Mutating a minibinder against a Rhodococcus response regulator

The target was a putative two-component response regulator from Rhodococcus, or possibly one domain of it.

Target sequence: MNYPTDHRAVPATVLVAAPDFESPFIARLRAADLNVKTGQAVPIQLSADSPDLVVLDARSPAVDGLRIVRALRAAESVPGIVVMGQFSPRDDNHTCAYFEAGVDDVIGDPVCAEEAVARVRALLRRIRASRVPTQPTTFEAISLSIVCTTVQMQDVRIRLTRTETDLLVVLAKNADRVVSRGQLLQTVWGFPTEAKNNVLNTCIYTLRRKLESHGAPHLIHTVRGVGFSLRTR

Starting binder sequence: SEIEEILEGVKEIIDKAEDEETKSKLEEKYRRLKKDPKGLFSLKMSLMNIIAEADGDDENEVEKEVLKMLKELLEKVEEVLAQQ

This is the structural model for those sequences.
């Protein structure tokens, strides 16, 4: 009996919700061996064919991207969400608002189709890796464990986004040490280490609030001008 | 009004804060919100950023009080935004 790897080679499914489906971006996604569907990004349909990732093209002002993201997250409809927005590098408010709403990445203009595809593929790799049974990441000082996108603390379970999970995992693997802002930006989002945006701060804020609202002590400490540290003291 | 209460809260934090970057950011948001209620969302995002930067190492008593004021103001801003 053969044990082919074809079940592990099944292409990831990406739903592209865009006003225009003739873009070079979609063609490049298909060329990258992805199963691309097009359509509206609505919460769970009757079909069992949920995509692994939604790419929401919110570059048109007619698209209320924040409302759509919030609806997808409230229904827990999809593992990952990427938003394509018409943001200048200096419009951190819209970028950070999407991260607060629960997206895993925001791709702003002008980013070429190749970079956009590379970011989608990187996120899909992380999403699909979390489906393979792995050892939990732990922070034993308070009996905290991270499995897939769930944090377990004694009797409490906290759902995180993929990006929030990746951030917490990096901090937990470096517990009691300061992880620099540049390292976090690069590791979690793939940004250049010198990137200047508030996405990290927004993610830190939301992550702290999720943990502390569920009874965690203050675990994520800011070292001003340097980075962040996961520690109890 | 609720917006005026928020503006007073911003002004109180500006008056008490010692960090010049924080003061400058909040002064900008104060001016925007005073002109246009749509500035409330921009204030929310700035408060989140400021809190993330400030909420960490041991701070002096003034910084601890300012952090508490920032968190309380953000809760108020979120309440007002949720009513819309």
């Amino acid at each position: 009996m053969n044990y082919p790897t074809d079940h592990r080679a099944v292409p990831a499914t990406v739903l592209v919700a865009a006003p225009d489906f003739e873009s070079p971006f979609i063609a490049r996604l298909r060329a990258a061996d992805l199963n691309v569907k097009t359509g509206q990004a609505v919460p769970i349909q009757l079909s069992a064919d949920s995509p692994d990732l939604v790419v929401l093209d919110a570059r048109s002002p007619a698209v209320d991207g924040l409302r759509i993201v919030r609806a997808l997250r409230a229904a827990e409809s999809v593992p990952g969400i990427v938003v394509m927005g018409q943001f200048s590098p200096r419009d951190d408010n819209h970028t950070c608002a999407y991260f607060e709403a629960g997206v895993d990445d925001v791709i702003g203009d002008p980013v070429c189709a190749e970079e956009a595809v590379a970011r989608v593929r990187a996120l899909l790799r992380r999403i699909r890796a979390s489906r393979v049974p792995t050892q939990p990441t732990t922070f034993e000082a308070i009996s905290l464990s991270i499995v897939c996108t769930t944090v377990q603390m004694q009797d409490v379970r906290i759902r995180l986004t993929r990006t929030e999970t990746d951030l917490l995992v990096v901090l937990a693997k470096n517990a009691d040490r300061v992880v620099s802002r540049g390292q976090l930006l690069q590791t979690v989002w793939g940004f250049p280490t010198e990137a200047k945006n508030n996405v990290l701060n927004t993610c830190i804020y939301t992550l702290r609030r999720k943990l502390e609202s569920h009874g965690a002590p203050h675990l994520i400490h800011t070292v001003r001008g340097v980075g962040f540290s996961l520690r109890t003291r | 009004s609720e917006i005026e209460e928020i503006l007073e809260g911003v002004k109180e934090i500006i008056d008490k804060a010692e960090d010049e970057e924080t003061k400058s950011k909040l002064e900008e948001k104060y001016r925007r919100l005073k002109k246009d209620p749509k500035g409330l969302f921009s204030l929310k995002m700035s408060l989140m950023n400021i809190i993330a930067e400030a909420d960490g190492d041991d701070e002096n008593e003034v910084e601890k009080e300012v952090l508490k004021m920032l968190k309380e103001l953000l809760e108020k801003v979120e309440e007002v935004l949720a009513q819309q």

All structures and binding outcomes here were predicted by computer, and none was measured.

Round 1. The binder received D19→S, F41→Y and A54→I. Its F41 had rested against target A97, while D19 and A54 had only grazed target R224. The set was predicted to be harmful and was dropped. Y41 still met A97 and I54 leaned on R224, but binder N49 and E53 each lost contact of some kind with target N201. The bulkier isoleucine may have disturbed these neighbours, though no mutation was tested alone.

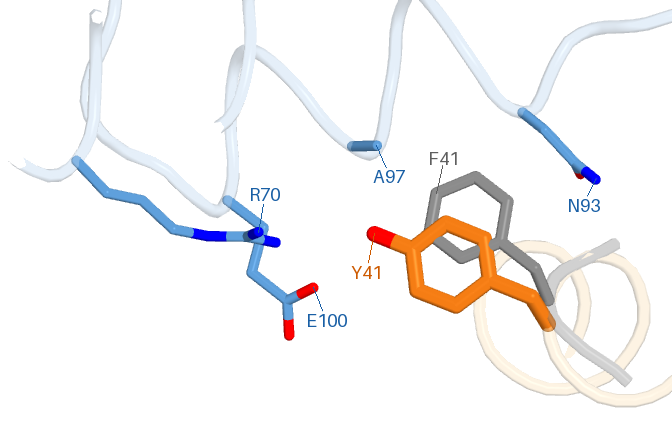
F41→Y beside target R70, N93, A97 and E100, with the old side chain gray, the new one orange and the target's residues blue. Throughout, dashed lines are the polar contacts of just the one model drawn; some don't hold up in repeat predictions, and the text doesn't count them.

Round 2. The lone mutation K29→Q replaced a lysine in binder helix 2 that had no lasting contact with the target. The result was a predicted gain, and the variant became the best design so far. Q29 made no lasting contact either, so the interface offered no explanation.

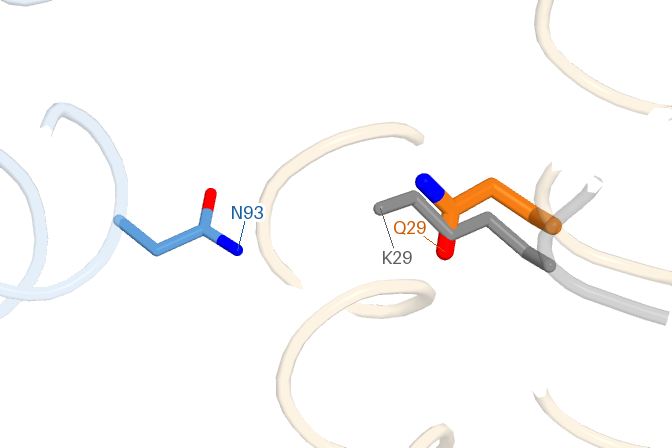
K29→Q, shown with target N93.

Round 3. D55→G, D57→Y and D58→E altered the binder loop after helix 3. D55 had lain against target R208 and H218 and hydrogen-bonded to them, D57 had engaged target H221 and R231, and D58 had been free. The mutations were predicted to be tolerated but, bringing no gain, were not kept. The new residues only brushed the target, and binder E53 lost its salt bridge to target R181. These polar contacts were apparently dispensable in this setting.

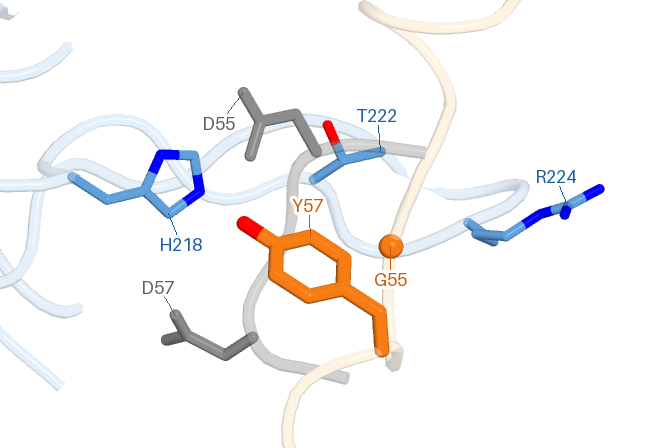
D55→G and D57→Y near target H218, T222 and R224, with the old binder laid onto the new pose.

Round 4. Next came M45→S, L74→Q and E78→K. Binder M45 had covered target N93, C96 and A97, L74 had packed against target Y205, and E78 had formed a salt bridge with target R209 while lying near target E100. A large predicted loss ruled the set out. S45 reached only C96, Q74 scarcely met Y205, and K78 put a positive charge beside R209. Binder F41 and S42 also lost contacts. Reduced nonpolar packing and charge repulsion probably both contributed.

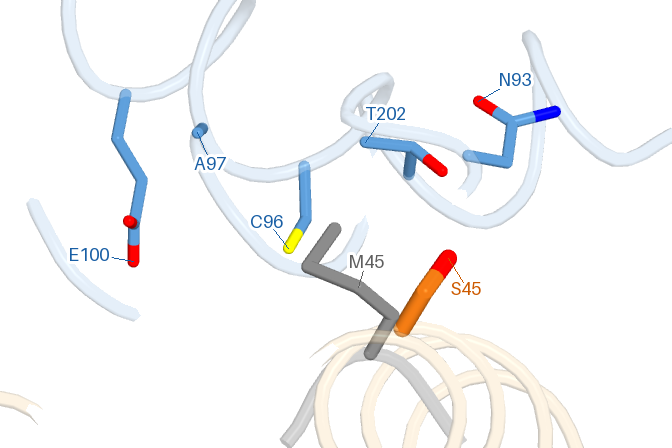
M45→S among target N93, C96, A97, E100 and T202.

Round 5. M45→V shortened the binder side chain covering target N93, C96 and A97. With it came E53→K, at a residue paired with target R181 and N201, and D55→K, beside target R208 and H218. The combination was predicted to be severely damaging and was discarded. The model could not place the binder reliably. Lysines near target arginines may have been repelled, and valine may have lacked methionine's reach.

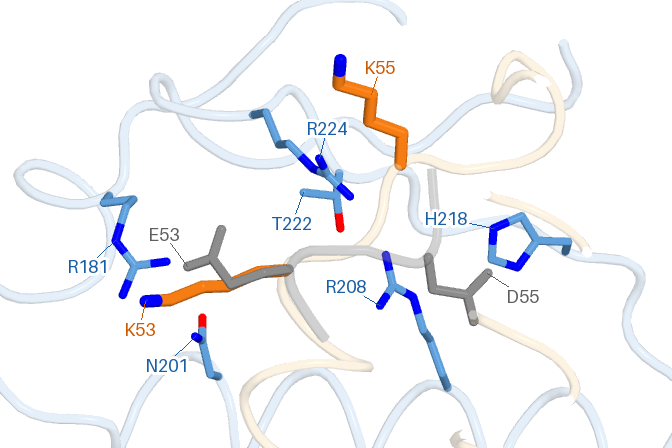
D55→K and E53→K near target R181, N201, R208, H218, T222 and R224, with the variant laid onto the earlier design's pose.

Round 6. The mutations were S24→R, S46→T and N49→Q. Neither binder serine had held a steady contact, whereas N49 had packed against target N198 and N201 and hydrogen-bonded to the latter. The trio was predicted to be advantageous and was carried forward. T46 hydrogen-bonded to target N93, and Q49 reached N93 and target T202 while staying on N198 and N201. R24 remained unengaged, binder R32 gained a salt bridge to target D91, and binder E53 let go of N201. The longer amide and the threonine plausibly suited this asparagine-rich surface, though their shares could not be separated.

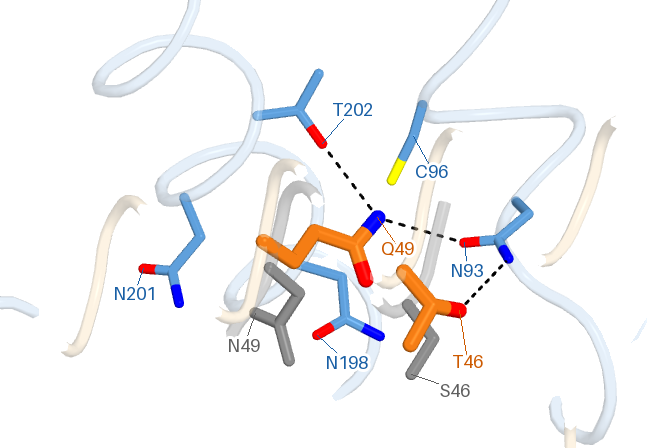
N49→Q and S46→T with target N93, C96, N198, N201 and T202.

Round 7. R32→K, F41→L and E59→M were made together. Binder R32 had paired with target D91, F41 had touched target L66 and A97, and E59 had had no steady partner. This was predicted to be helpful, giving a new best design so far. K32 kept the salt bridge, L41 stayed on A97, and M59 skimmed target R224. Binder E53 regained its hydrogen bond to target N201, and A54 made a backbone bond to R224, although M45 and D55 gave up contacts. A small adjustment in fit may have been responsible.

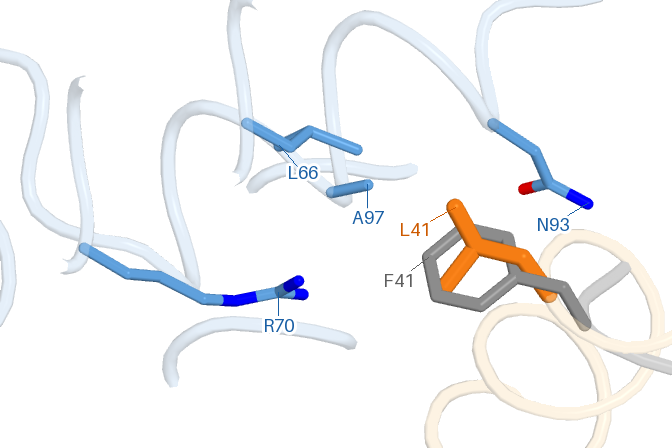
F41→L beside target L66, R70, N93 and A97.

Round 8. Binder helix 3 took L41→I, M48→L and E53→S. L41 had sat on target A97, M48 had spanned target E100 and Y205, and E53 had bonded to target R181 and N201. The outcome was a heavy predicted loss, and the mutations were abandoned. No dependable binding arrangement emerged. Branched leucine may have fitted poorly in place of the flexible M48, and serine offered neither the length nor the charge of glutamate.

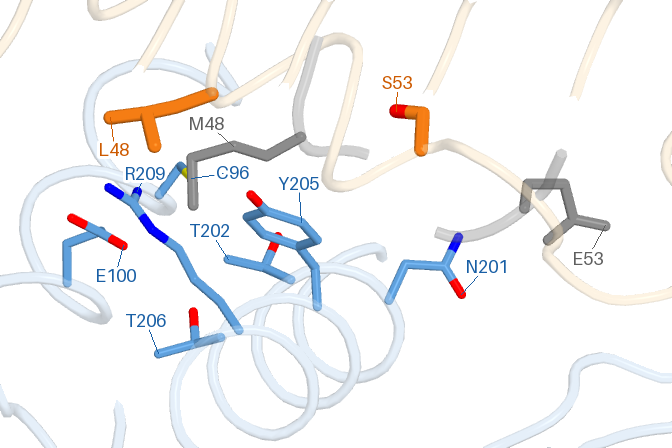
M48→L and E53→S with target C96, E100, N201, T202, Y205, T206 and R209.

Round 9. M45→K put a charge on the binder residue facing target N93, C96 and A97. D57→A and E63→V removed carboxylates that had paired with target R231 and R224, respectively. The set was predicted to be very harmful and was rejected. The binder's position became uncertain. Burying a lysine against cysteine and alanine would probably be costly, and the missing acids may have added to the penalty.

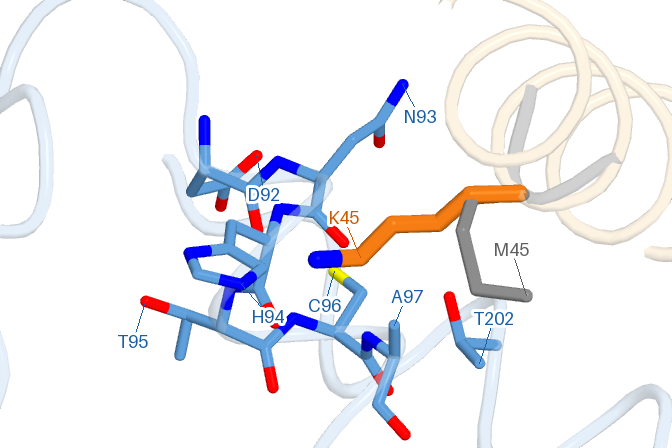
M45→K near target D92, N93, H94, T95, C96, A97 and T202, with the variant laid onto the earlier design's pose.

Round 10. This round combined S42→Y, L74→S and E78→Q. Binder S42 had hydrogen-bonded to target N93, L74 had rested on target Y205, and E78 had paired with target R209. A predicted loss followed, so none was retained. Y42 lay against N93 and bonded to target H94, S74 and Q78 bonded to Y205, and Q78 also bonded to R209, which now paired with binder E75. The new hydrogen bonds apparently did not repay the packing on Y205 lost by binder positions 52 and 74.

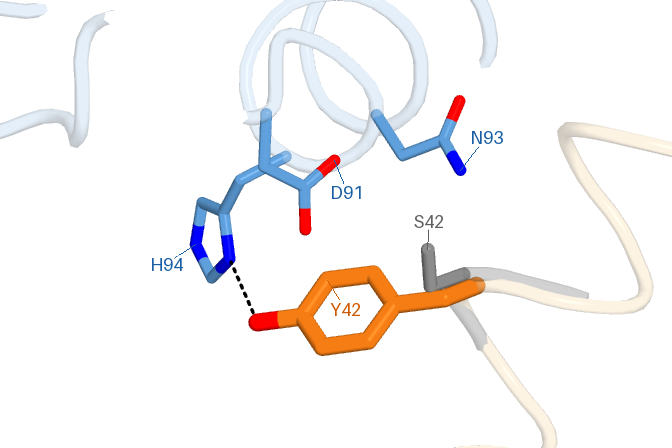
S42→Y beside target D91, N93 and H94.

Round 11. The binder was given Q49→N, A52→M and A54→G. Q49 had linked target N93, N198, N201 and T202. A52 had nestled against target N201, I204 and Y205, with backbone bonds to target R208 and T222, and the A54 backbone had bonded to target R224. The variant was set aside after a large predicted loss. M52 reached R208 and target F228 but lost the backbone bond to R208, N49 fell short of N93 and T202, and G54 hardly met R224. Binder K32, T46 and I51 lost contacts too, suggesting that methionine may have wedged the helix out of position.

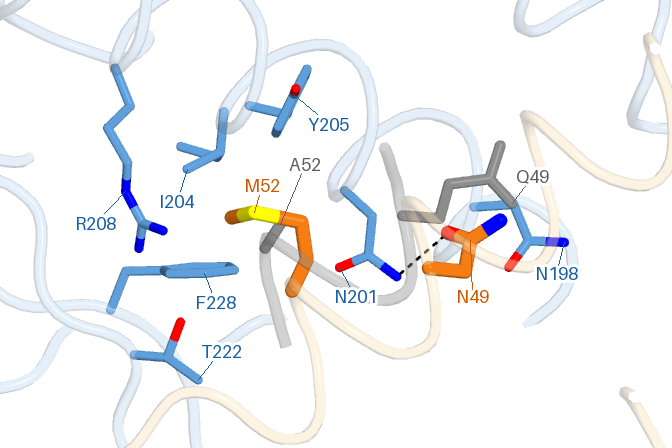
A52→M and Q49→N with target N198, N201, I204, Y205, R208, T222 and F228.

Round 12. Q49→E, A52→Q and A54→G changed the same binder positions, which had contacted the target's asparagine patch, the site beside I204, and R224, respectively. They were predicted to be strongly damaging and were not adopted. No trustworthy complex was obtained. Glutamine may have crowded the alanine site, glutamate could not donate side-chain hydrogen bonds as Q49 could, and glycine may have loosened the helix end.

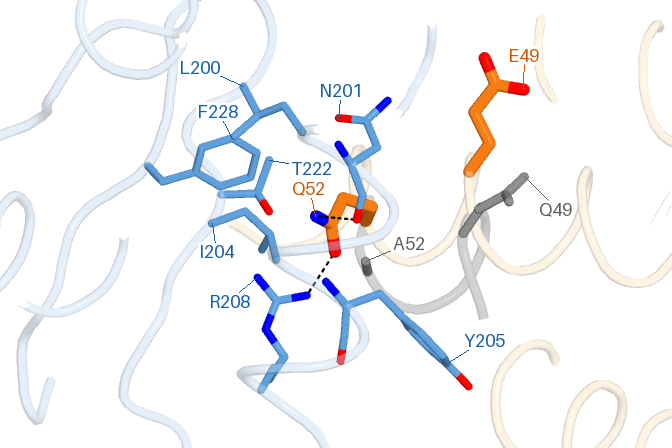
A52→Q and Q49→E among target L200, N201, I204, Y205, R208, T222 and F228.

Round 13. I51→V alone trimmed a binder side chain that had packed against target Y205. It was predicted to be harmless, and the best design so far stood. Valine still touched the ring, so isoleucine's extra carbon seemed unnecessary.

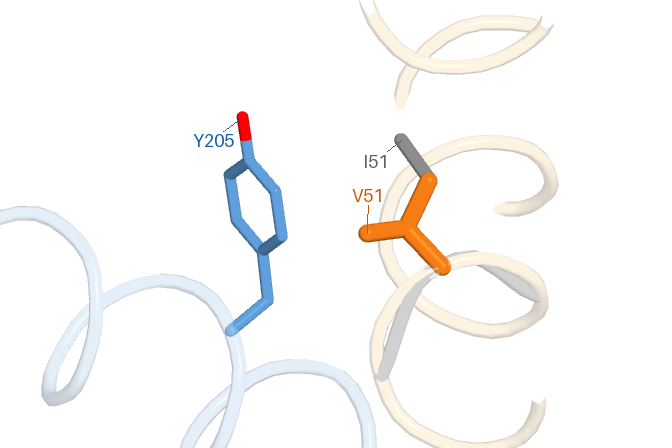
I51→V next to target Y205.

Round 14. I51→L, A52→G and L74→F changed binder residues that had all touched target Y205, with A52 also meeting target N201 and I204. The set was predicted to be harmful and went no further. L51 and F74 both packed on Y205, and F74 reached target R209. G52 kept its backbone bonds but lost the packing, while binder Q49 and E53 lost hydrogen bonds. Removing the alanine methyl group probably left a gap and weakened the helix.

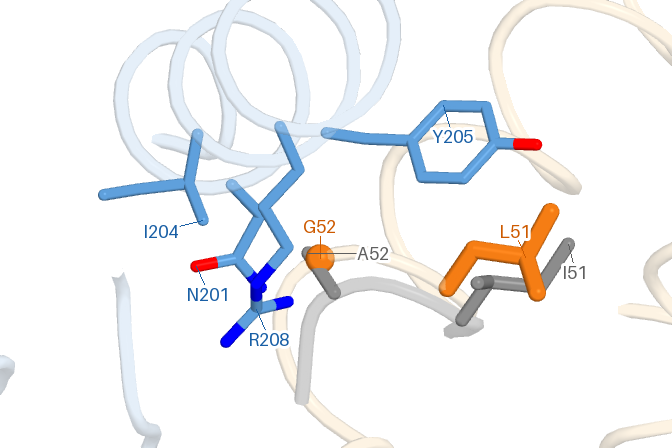
A52→G and I51→L with target N201, I204, Y205 and R208.

Round 15. L41→I was tested by itself, at the binder residue resting on target A97. The prediction was neither gain nor loss, and leucine stayed. I41 touched target L66 instead, apparently an equivalent nonpolar contact. This pointed to M48→L, E53→S or both as the main source of the predicted loss in round 8.

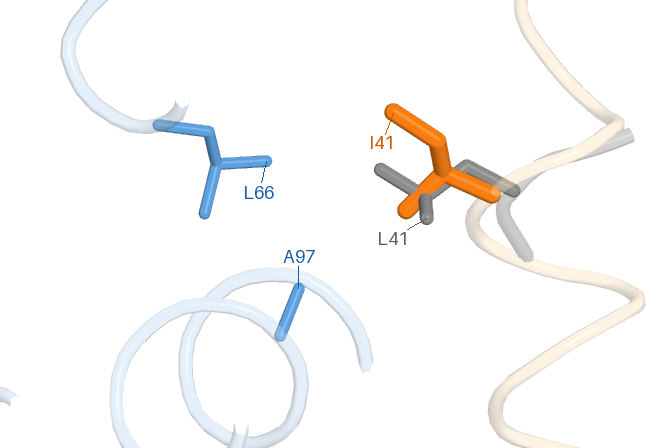
L41→I with target L66 and A97.

Round 16. The mutations were M45→Y, E53→L and D55→Y. Binder M45 had covered target N93, C96 and A97, E53 had engaged target R181 and N201, and the D55 backbone had bonded to target R208. Together they were predicted to be damaging and were left behind. Y45 kept methionine's partners, reached target T202 and hydrogen-bonded to target E100. L53 packed against N201 and target F228, while Y55 made only glancing contact. The extra packing apparently failed to offset lost polar interactions, including the bridge from binder K32 to target D91.

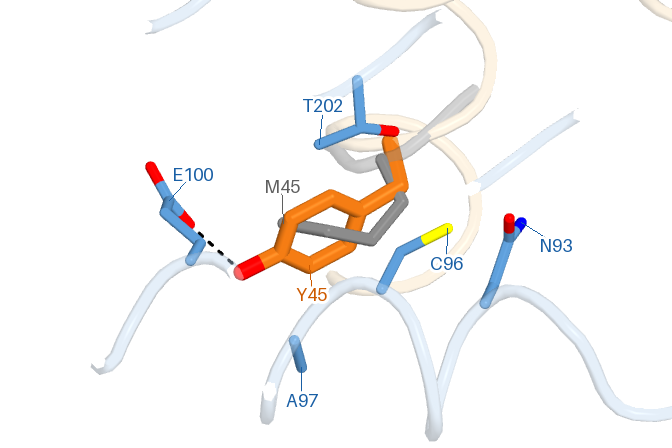
M45→Y among target N93, C96, A97, E100 and T202.

Round 17. M45→Y was combined with Q49→N and I51→L. Binder M45 had lain over target N93, C96 and A97, Q49 had reached from N93 to target N198, N201 and T202, and I51 had met target Y205. The result was a predicted loss, and the variant was not kept. Y45 again bonded to target E100 and L51 held Y205, but N49 touched only N198 and N201. Binder S42 and T46 lost bonds to N93, and K32 again parted from target D91. The larger ring and shorter amide may together have disrupted this network.

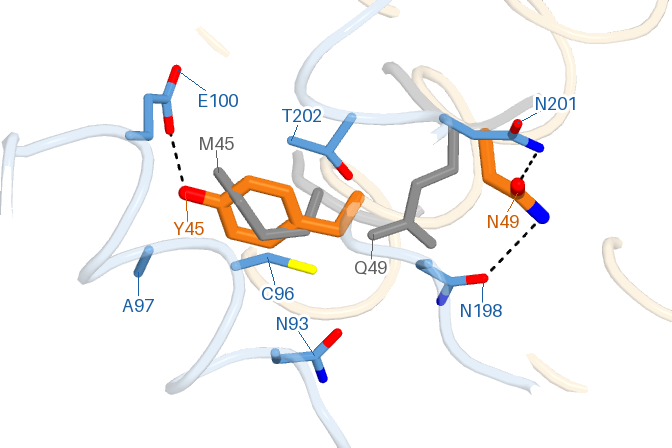
M45→Y and Q49→N with target N93, C96, A97, E100, N198, N201 and T202.

The best design overall came from round 7 and carried S24→R, K29→Q, R32→K, F41→L, S46→T, N49→Q and E59→M. It showed a large predicted gain over the start, with a confidently modelled interface.

Final binder sequence: SEIEEILEGVKEIIDKAEDEETKRKLEEQYRKLKKDPKGLLSLKMTLMQIIAEADGDDMNEVEKEVLKMLKELLEKVEEVLAQQ

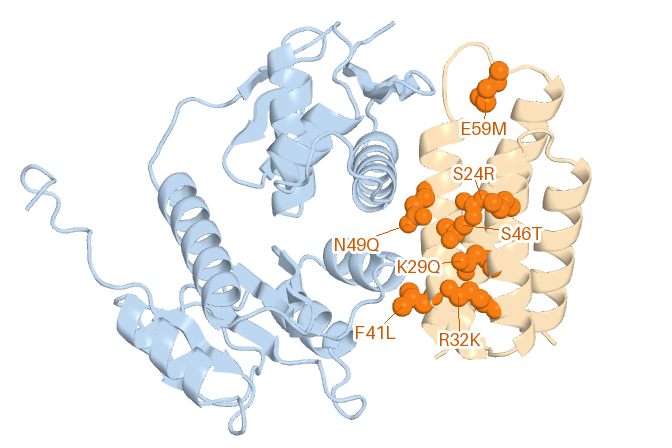
The whole final complex, with the target pale blue, the binder pale orange and the side chains that differ from the start as orange spheres.

Against this target, the predictions favored an interface carried by binder helix 3, with flexible methionines at 45, over target C96 and A97, and at 48, between target E100 and Y205. Alanine suited the close fit at binder position 52. Nonpolar residues at binder 51 and 74 covered Y205, with isoleucine or valine serving at 51, while leucine or isoleucine served at 41. Binder S42, T46 and Q49 supplied neutral hydrogen-bonding groups for the target surface around N93, N201 and T202.

Around that core, the favored design placed binder K32 and K44 opposite target D91 and E100, and acids at binder 53, 57, 63 and 78 opposite target arginines, although the loop acids at 55 and 57 proved replaceable. The predictions disfavored lysines facing those arginines, replacement of M45 or E53, larger residues or glycine at 52, and polar residues at 74. These cautions all came from combined mutations, so each remained an inference about its own position.